Interviewer: What chemical problem does this site pose for a binder?

Designer: It mixes grease with charge. The target is V-type ATP synthase subunit F from Acholeplasmataceae. Its I34, I37, I61, F65, P70 and L72 form an oily patch, which wants nonpolar side chains against it. Around that patch sit acids, E42 and E60, and the polar N35 and N38. A binder has to fill the first without leaving the second unanswered.

Interviewer: Here are the two chains, the binder being a nanobody, with residues numbered straight along each sequence.
The target: MKKHDLVAIGHNENVYVFNAIGIESLIASKEELINIINEKVELGAKIFFISQKFSEEVNEIRKTFDSSYPILLMLAMDEDELSVGVKDLAQNVEKATGIKLF
The starting binder: EVQLVESGGGLVQAGGFLRLSCELRGSTIGFYGFAWFRQAPGKEREFVAGMGFKTYYAEFVKGRFTISRDNAKSTVYLQMSSLKPEDTAIYFCARAKRVPDDPFSDNVDYWGRGTQVTVSS

Predicted structure:
């Protein structure tokens, strides 16, 4: 069974555009964020695309845990950013991570 | 499967020091909180030190112990100094279910088997 390496976590339904490019997508509260990350890492996730609305939480995680893995990438998930096509989103992810989605 | 494996315990004279290690196996160290608990004969298990977003120490520690982690080695440490006979106990490593919460016993998902620390007078 293949593990899902990529997960997107957003603050509203806009995160679900990531499903169109094969990325598991979830909505979380700020309080849920760390638990969700840990749970998905246990299932094999290595790279997370996280809404910039969680920037304070992500910065605290990076400062506190000083870990190379999992990789946490903050992306704007506002409606303006998500107006680009699915192909453009996939290209932006590849540029930021080096991982080709399709 | 997730396992916590403690080591570094032993017999030491009062005033001495020990470093306990807790290796996490079967999982990444992640963004989990970790803690040390201890249990002396005839007593209930009690919290010693923990780390999540903050570090926490039981009152009786009074600056004598330091909890730390080495993410590259998937290991949590308890550096113990100025040891007293009343520190004699089995010391257990624990992983918290949720990182933002205090790593008390009701917030633990995995326990180690413990390592014996004996402090002689």
């Amino acid at each position: 069974m293949k593990k899902h390496d990529l997960v997107a976590i957003g603050h509203n339904e806009n995160v679900y555009v990531f499903n169109a490019i094969g990325i598991e997508s979830l909505i979380a509260s700020k309080e849920e964020l760390i638990n969700i990350i840990n749970e998905k890492v246990e299932l094999g996730a290595k790279i997370f695309f996280i809404s910039q609305k969680f920037s304070e939480e992500v910065n605290e995680i990076r400062k506190t845990f000083d870990s190379s893995y999992p990789i946490l990438l903050m992306l704007a998930m506002d409606e303006d950013e998500l107006s680009v096509g699915v192909k453009d989103l996939a290209q932006n992810v590849e540029k930021a991570t080096g991982i080709k989605l399709f | 499967e997730v396992q916590l494996v403690e080591s570094g315990g032993g017999l030491v004279q009062a005033g001495g020091f020990l470093r306990l290690s807790c290796e996490l196996r079967g999982s990444t160290i992640g963004f989990y909180g970790f803690a040390w608990f201890r249990q002396a004969p005839g007593k209930e298990r009690e919290f010693v030190a923990g780390m999540g977003f903050k570090t926490y120490y039981a009152e009786f520690v009074k600056g004598r112990f330091t909890i730390s982690r080495d993410n590259a080695k998937s290991t949590v440490y308890l550096q113990m100094s100025s040891l007293k006979p009343e520190d004699t106990a089995i010391y257990f490593c624990a992983r918290a279910k949720r990182v933002p919460d205090d790593p008390f016993s009701d917030n633990v998902d995995y326990w180690g088997r413990g390592t014996q620390v004996t402090v002689s007078s």

Designer: One caution applies throughout. Nobody has measured binding here; the structures and the effects we discuss all come from a structure prediction model.

In the starting model, binder F31 in CDR1 lies on the oily patch, and its backbone hydrogen-bonds to target N38. Next to it, Y32 packs on N38 and hydrogen-bonds to E42. F53 in CDR2 covers I34, E60, I61, T64 and F65. From CDR3, R95 forms a salt bridge with E42, while R98 packs on N35.

Interviewer: The first step changes S27 in CDR1 and R95 in CDR3. Is this binder improved by S27N+R95N?

Designer: It appears not; predicted binding worsens, and the starting design stays the working design. S27 only grazes target E42 beforehand, whereas R95 holds that acid in a salt bridge. The model finds no reliable placement for the pair, so there are no new contacts to read. Asparagine has no charge to pair with E42, which probably hurts, though S27N isn't tested separately.

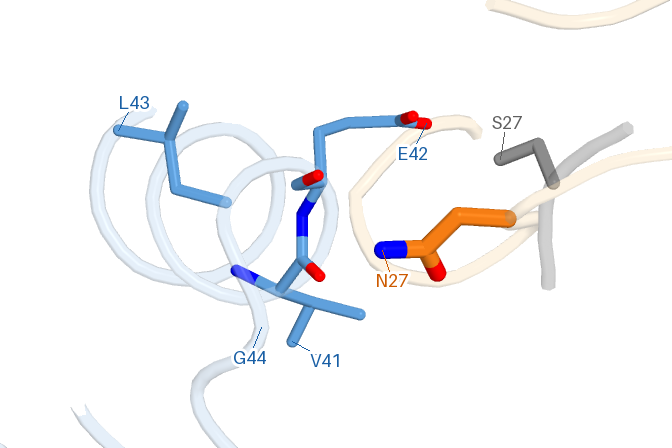
S27N in close-up, laid onto the earlier design's pose, with target residues V41, E42, L43 and G44; the old side chain is gray, the new one orange and the target blue. Dashes in these pictures mark polar contacts in a single prediction; some don't hold up in repeat predictions, and the text doesn't count them.

Interviewer: Does F53N+R95N render the binder less effective at binding the target?

Designer: Yes, less effective, by the model's prediction, so the working design is unchanged. F53 starts out spread over I34, E60, I61, T64 and F65, and R95 is again the partner of E42. With both replaced, the interface can't be placed with confidence. A likely reason is that asparagine is too polar for the greasy surface under position 53, but the R95N change is mixed in.

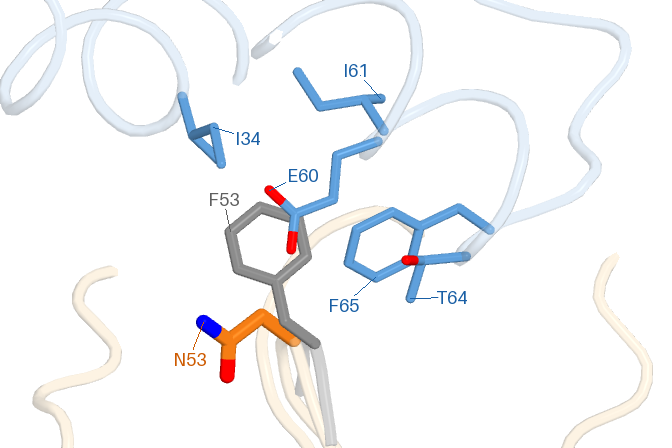
F53N in close-up, laid onto the earlier design's pose, with target residues I34, E60, I61, T64 and F65.

Interviewer: Next come F31 and F53, both aromatic. Does F31Y+F53G compromise binding relative to the working design?

Designer: Yes, the prediction is that it compromises it, and neither mutation is kept. Before the change, F31 packs on I34, I37, I61, F65, P70 and L72, and F53 covers the neighboring surface. Afterward neither residue has a dependable position. Glycine has no side chain to cover what F53 covered, which may be the larger problem; this pair can't say what the tyrosine does.

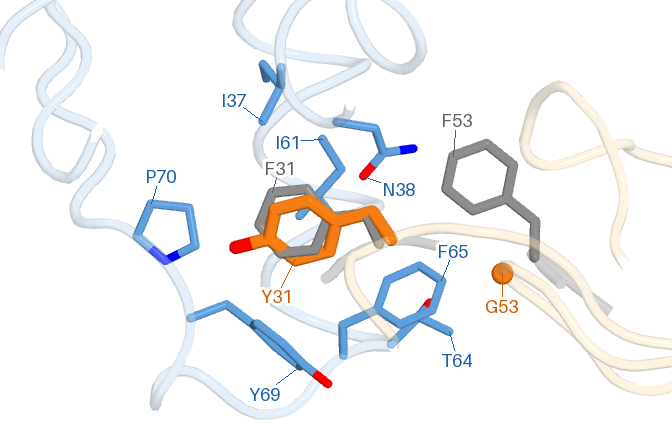
F31Y and F53G in close-up, with target residues I37, N38, I61, T64, F65, Y69 and P70.

Interviewer: So if I introduce Y32F+F53L, does binding go down?

Designer: No, it goes up in the prediction, and both mutations enter the working design. F32 gives up the hydrogen bond to E42 but packs on both N38 and E42. L53 keeps I34, E60 and F65 while losing its packing on I61 and T64. The contact list shrinks, so it doesn't explain the gain. What can be said is that leucine still offers a nonpolar side chain to the patch. The two mutations arrive together, so neither earns the credit alone.

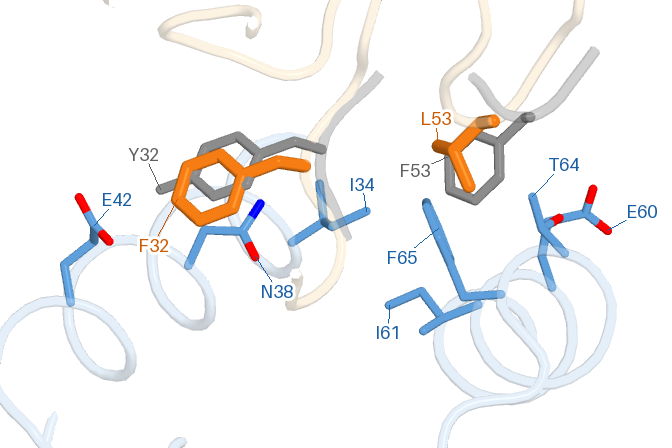
Y32F and F53L in close-up, with target residues I34, N38, E42, E60, I61, T64 and F65.

Interviewer: The working design now carries F32 and L53. Is it improved by T28N+R98Y, one mutation in CDR1 and one in CDR3?

Designer: It appears not; predicted binding worsens, and T28 and R98 remain. In the working design, T28 lightly touches V41 and Y69, while R98 packs on N35 and forms a salt bridge with E32. After the change, N28 packs on V41. Y98 packs on I34, and its backbone hydrogen-bonds to N35. The salt bridge to E32 is gone, which may cost something, but the contacts don't settle which mutation is to blame.

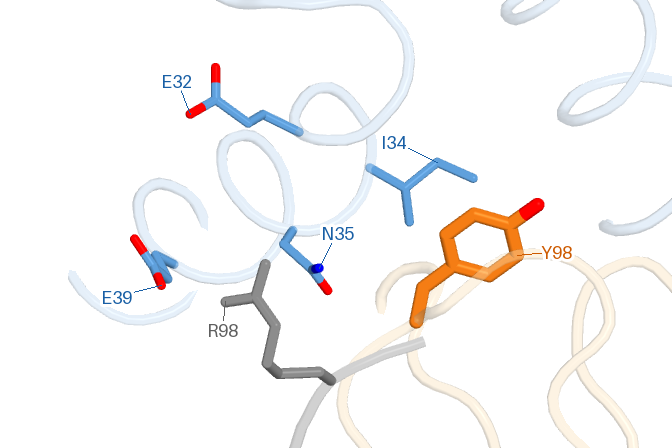
R98Y in close-up, with target residues E32, I34, N35 and E39.

Interviewer: Does F31Y+R98F render the binder less effective at binding the target?

Designer: Yes, less effective, according to the model, so neither is carried forward. Y31 keeps the whole of F31's packing and the backbone hydrogen bond to N38. The visible loss is at position 98, where phenylalanine only brushes N35 and the salt bridge to E32 disappears. That makes R98F the likelier culprit, since phenylalanine can't replace the charge, though F31Y isn't cleared.

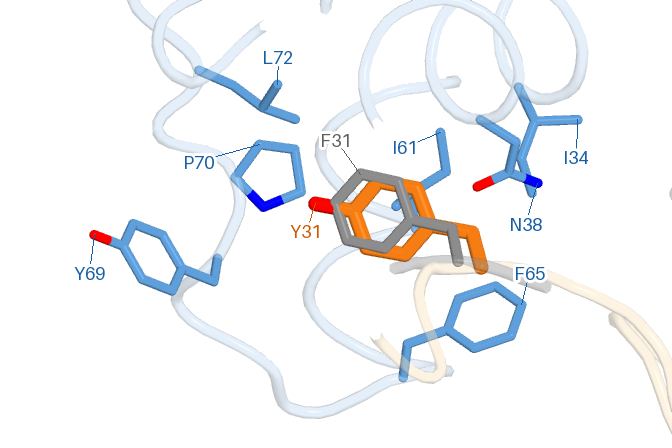
F31Y in close-up, with target residues I34, N38, I61, F65, Y69, P70 and L72.

Interviewer: The same tyrosine, now with a change in CDR2: does F31Y+L53T compromise binding relative to the working design?

Designer: Yes, it's predicted to compromise it, and F31 and L53 stay. Y31 again keeps F31's contacts and adds a hydrogen bond to the backbone of P70. T53, however, loses L53's packing on I34, E60 and F65 and merely skims T64. Threonine is smaller and more polar than leucine, a plausible reason for the drop. The extra hydrogen bond doesn't rescue the pair.

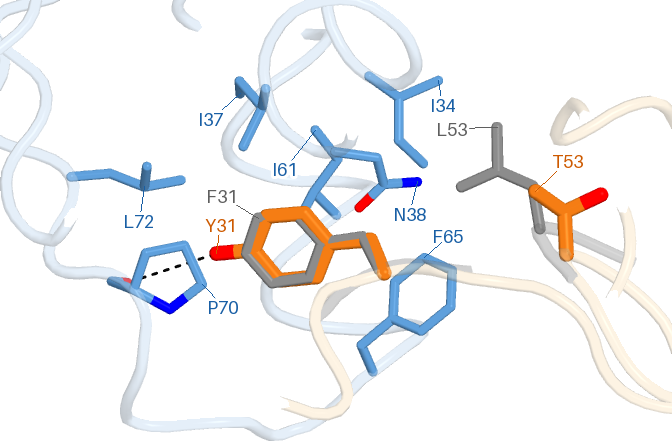
F31Y and L53T in close-up, with target residues I34, I37, N38, I61, F65, P70 and L72.

Interviewer: So if I introduce S27T+F32Y, putting the starting tyrosine back at 32, does binding go down?

Designer: Yes, it drops a long way in the prediction, and the working design is left alone. S27 hydrogen-bonds to E42 beforehand; T27 hardly reaches it. Y32 retains the packing on N38 and E42 and regains a hydrogen bond to E42. On paper that's close to an even trade, so the contacts don't account for so large a fall.

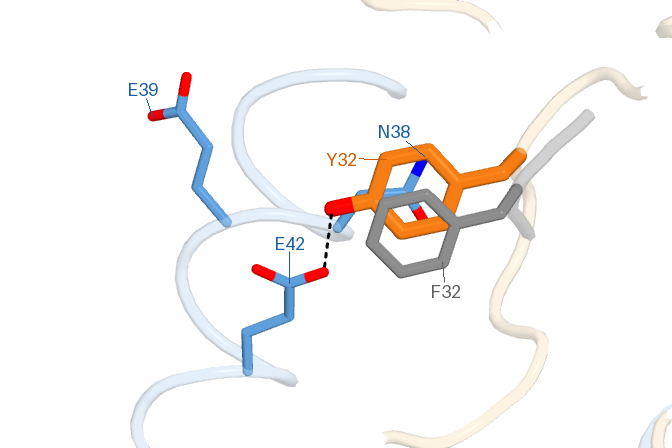
F32Y in close-up, with target residues N38, E39 and E42.

Interviewer: Is the working design improved by F32Y+R98Y, with tyrosine at both positions?

Designer: It appears not; predicted binding is far worse, and both mutations are dropped. F32 had been packing on N38 and E42, and R98 on N35 with its salt bridge to E32. The model no longer commits to a placement for either tyrosine. Losing the arginine's charge near E32 could contribute, but nothing here separates the two effects.

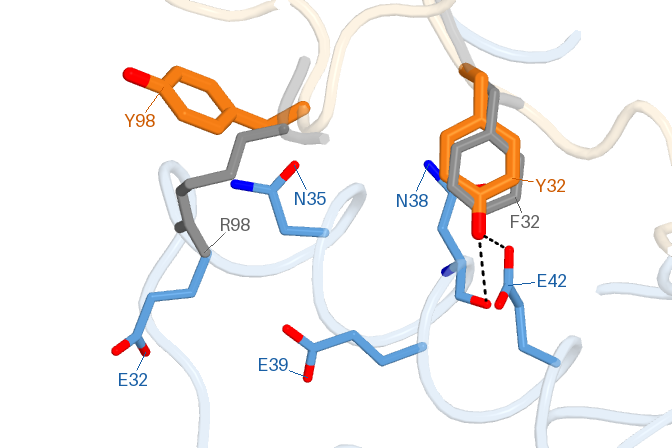
F32Y and R98Y in close-up, with target residues E32, N35, N38, E39 and E42.

Interviewer: Now two CDR1 neighbors. Does G30V+F31T render the binder less effective at binding the target?

Designer: Yes, much less effective in the prediction, so G30 and F31 remain. G30 sits lightly against N38, F65 and P70, beside F31 on the oily patch. With the pair in place, no trustworthy interface emerges. Threonine is small and partly polar, so it probably can't cover what the phenylalanine ring covers. Valine's added bulk at position 30 may matter too.

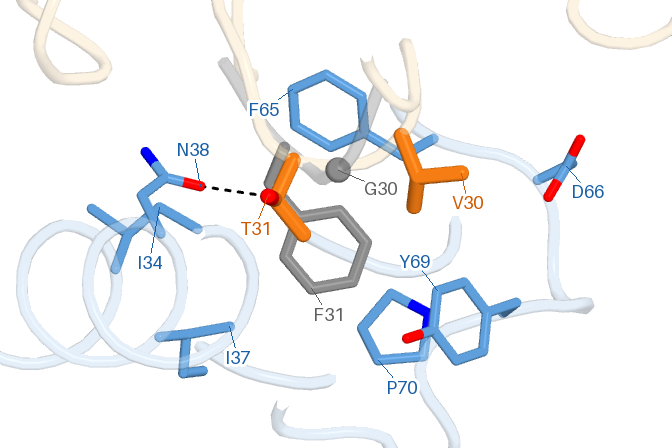
G30V and F31T in close-up, with target residues I34, I37, N38, F65, D66, Y69 and P70.

Interviewer: Does S27D+G52D compromise binding relative to the working design? That's a new acid in CDR1 and another in CDR2.

Designer: Yes, the model has it compromising binding severely, and neither acid is kept. S27 hydrogen-bonds to E42 before the change, while G52 just grazes T64 and F65. Afterward the model is unsure where either residue sits. An aspartate at 27 would put negative charge near the negative E42, a reasonable suspicion for the loss. G52D can't be judged from this pair.

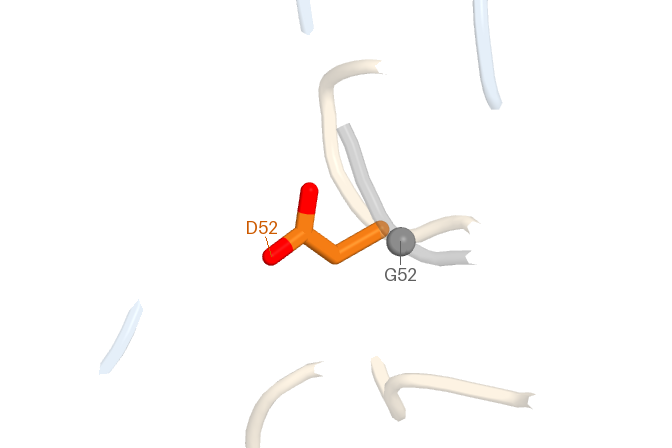
G52D in close-up, with no target residue close enough to be drawn.

Interviewer: So if I introduce G52D+R98Y, does binding go down?

Designer: No, it's predicted to go up, and both mutations join the working design. D52 touches T64 and F65 as lightly as G52 did. Y98 gives up the salt bridge to E32 and the packing on N35, but packs on I34 while its backbone hydrogen-bonds to N35. V99 loses that same pair of contacts, so Y98 seems to take over its role. L53 also gains packing on I61. Tyrosine's aromatic ring suits oily I34, which may help, but the share owed to G52D is unknown.

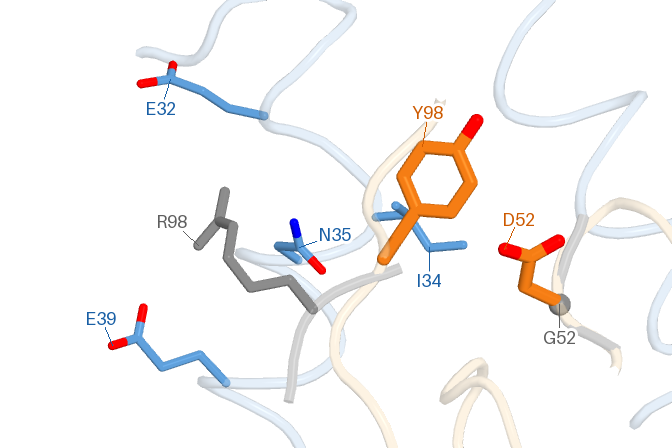
G52D and R98Y in close-up, with target residues E32, I34, N35 and E39.

Interviewer: With D52 and Y98 aboard, is the working design improved by S27L+F32V?

Designer: It appears not; predicted binding is far worse, and S27 and F32 stay. L27 packs on E42, where serine only grazed it. V32 loses F32's packing on N38 and E42, keeping just a faint touch on N38 and F65. Valine is smaller than phenylalanine and has no ring, which probably explains the lost coverage. Leucine's new contact with an acid doesn't make up for it.

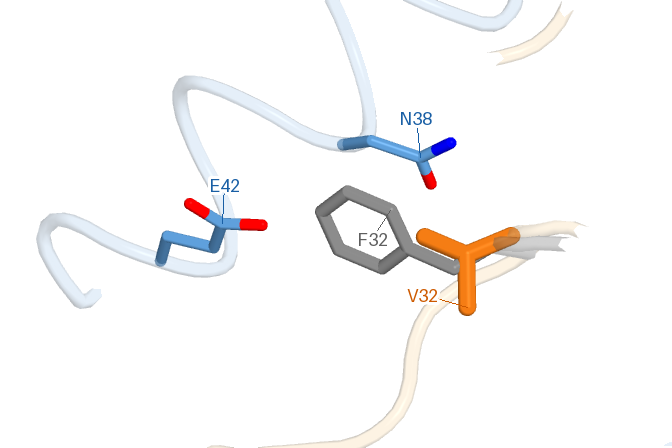
F32V in close-up, with target residues N38 and E42.

Interviewer: Does F31L+L53P render the binder less effective at binding the target?

Designer: Yes, far less effective in the prediction, and the working design holds. L31 keeps I37, I61, F65, P70 and the backbone hydrogen bond to N38, but loses I34 and L72. P53 keeps I34, E60 and F65 and gains a backbone hydrogen bond to T64, yet loses packing on I61 and T64. T28 also comes off V41. Leucine's smaller, non-aromatic side chain likely covers less of the patch, though the blame is shared with proline.

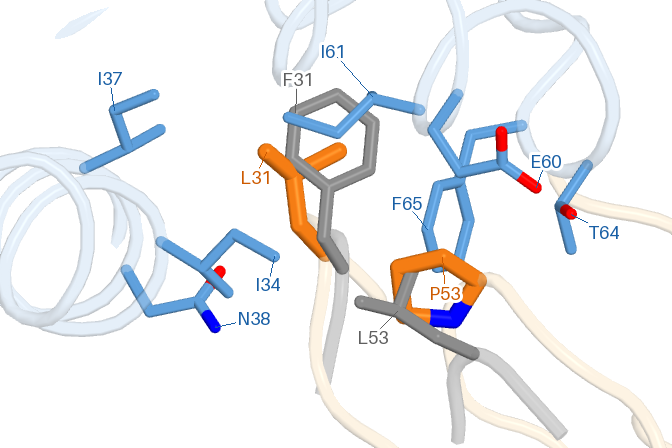
F31L and L53P in close-up, with target residues I34, I37, N38, E60, I61, T64 and F65.

Interviewer: Does F32P+R95K, which keeps a positive charge at 95, compromise binding relative to the working design?

Designer: Yes, it's predicted to compromise it badly, so both are rejected. F32 packs on N38 and E42, and R95 has its salt bridge with E42. Neither replacement settles into a position the model trusts. Proline lacks the aromatic ring of phenylalanine, a possible cause. Whether lysine could serve at 95 by itself stays open.

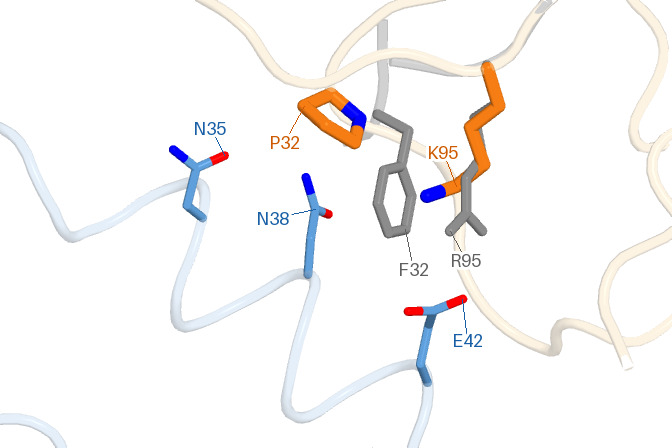
F32P and R95K in close-up, laid onto the earlier design's pose, with target residues N35, N38 and E42.

Interviewer: So if I introduce L53R+Y98V, does binding go down?

Designer: Yes, it drops sharply in the model, and L53 and Y98 remain. V98 keeps the packing on I34 and the backbone hydrogen bond to N35. R53 holds on to T64 and F65 but loses I34, E60 and I61. T28 loses V41 as well, while N71 gains a hydrogen bond to the backbone of D66. The charged arginine is probably a poor match for the oily part of this surface, which points toward L53R without proving it.

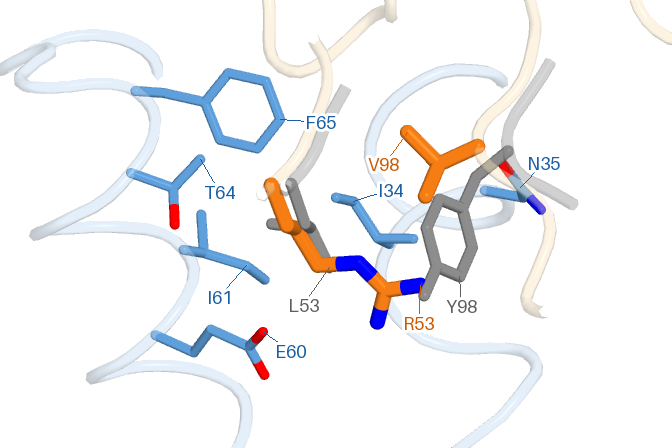
L53R and Y98V in close-up, with target residues I34, N35, E60, I61, T64 and F65.

Interviewer: Is the working design improved by F32Y+Y98K?

Designer: It appears not; predicted binding is far worse, and neither is adopted. Beforehand, F32 covers N38 and E42, and Y98 packs on I34 with its backbone bonded to N35. Afterward the model gives no firm arrangement. Lysine's charge is an unlikely match for I34, but the tyrosine at 32 changes at the same time.

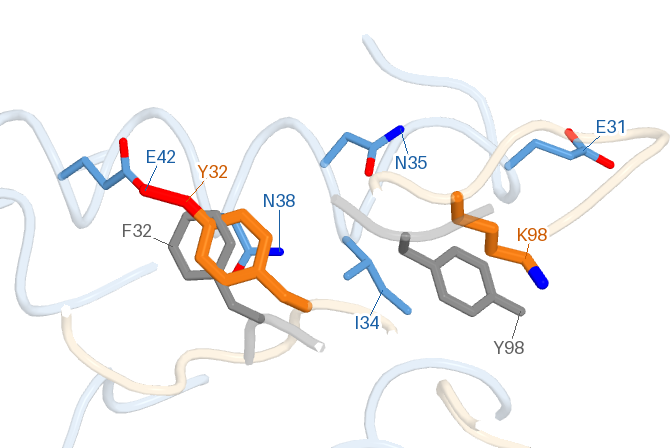
F32Y and Y98K in close-up, with target residues E31, I34, N35, N38 and E42.

Interviewer: Does F31N+F32M render the binder less effective at binding the target?

Designer: Yes, far less effective, as predicted, and both phenylalanines stay. F31 covers the oily patch and F32 packs on N38 and E42; with both gone, the model can't place the interface reliably. Polar asparagine is a poor substitute on that patch, a likely part of the loss. Methionine's own effect can't be separated.

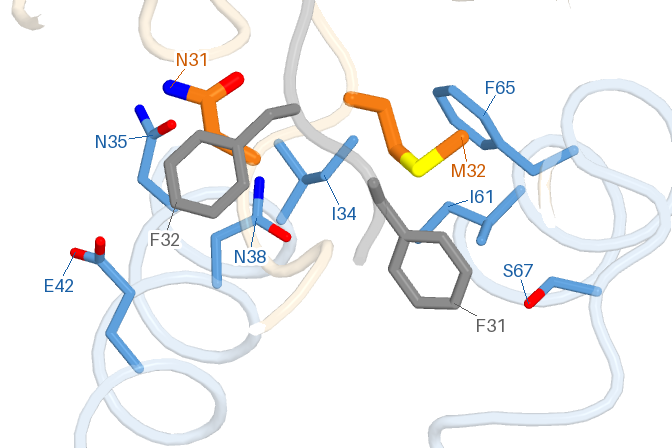
F31N and F32M in close-up, laid onto the earlier design's pose, with target residues I34, N35, N38, E42, I61, F65 and S67.

Interviewer: That completes the steps. Which design is best overall?

Designer: The one carrying Y32F, F53L, G52D and R98Y. It's predicted to be far better than the start, with moderate confidence in its interface.
The final binder: EVQLVESGGGLVQAGGFLRLSCELRGSTIGFFGFAWFRQAPGKEREFVAGMDLKTYYAEFVKGRFTISRDNAKSTVYLQMSSLKPEDTAIYFCARAKYVPDDPFSDNVDYWGRGTQVTVSS

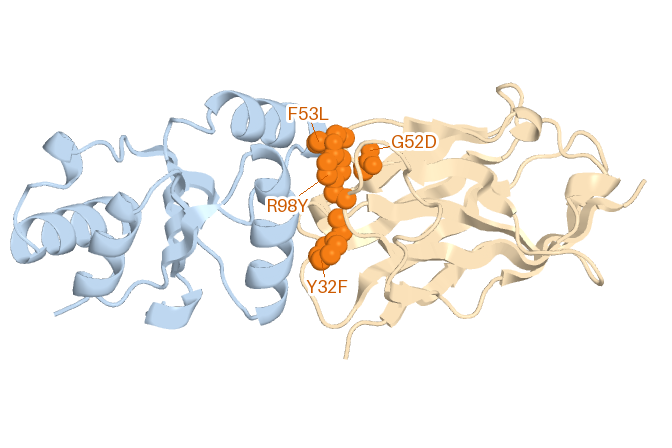
The whole final complex, with the target pale blue, the binder pale orange and the side chains that differ from the start as orange spheres.

Interviewer: So what does this target want from a binder?

Designer: The predictions favor a large aromatic at 31, lying across I34, I37, I61, F65, P70 and L72. Phenylalanine is the safe choice. Tyrosine can keep those contacts but never appears in a winning pair, and leucine, threonine and asparagine all sit in losing ones.

At 32, they favor phenylalanine against N38 and E42. Returning to tyrosine, or moving to valine, proline or methionine, always accompanies a large predicted loss, though never as a lone change.

Position 53 needs a nonpolar side chain that covers I34, E60, I61, T64 and F65. Leucine does this in the best design; asparagine, glycine, threonine, proline and arginine all appear in losing pairs.

In CDR3, keep R95 for its salt bridge with E42. At 98, tyrosine on I34 looks good alongside G52D, but it loses alongside T28N or F32Y, so its value depends on its company. D52 is equally unproven alone.

Around the edge, leave S27 near E42 and T28 near V41, since no tested replacement there wins. Above all, avoid putting polar or undersized side chains on the oily patch, and avoid giving up the positive charge that faces E42.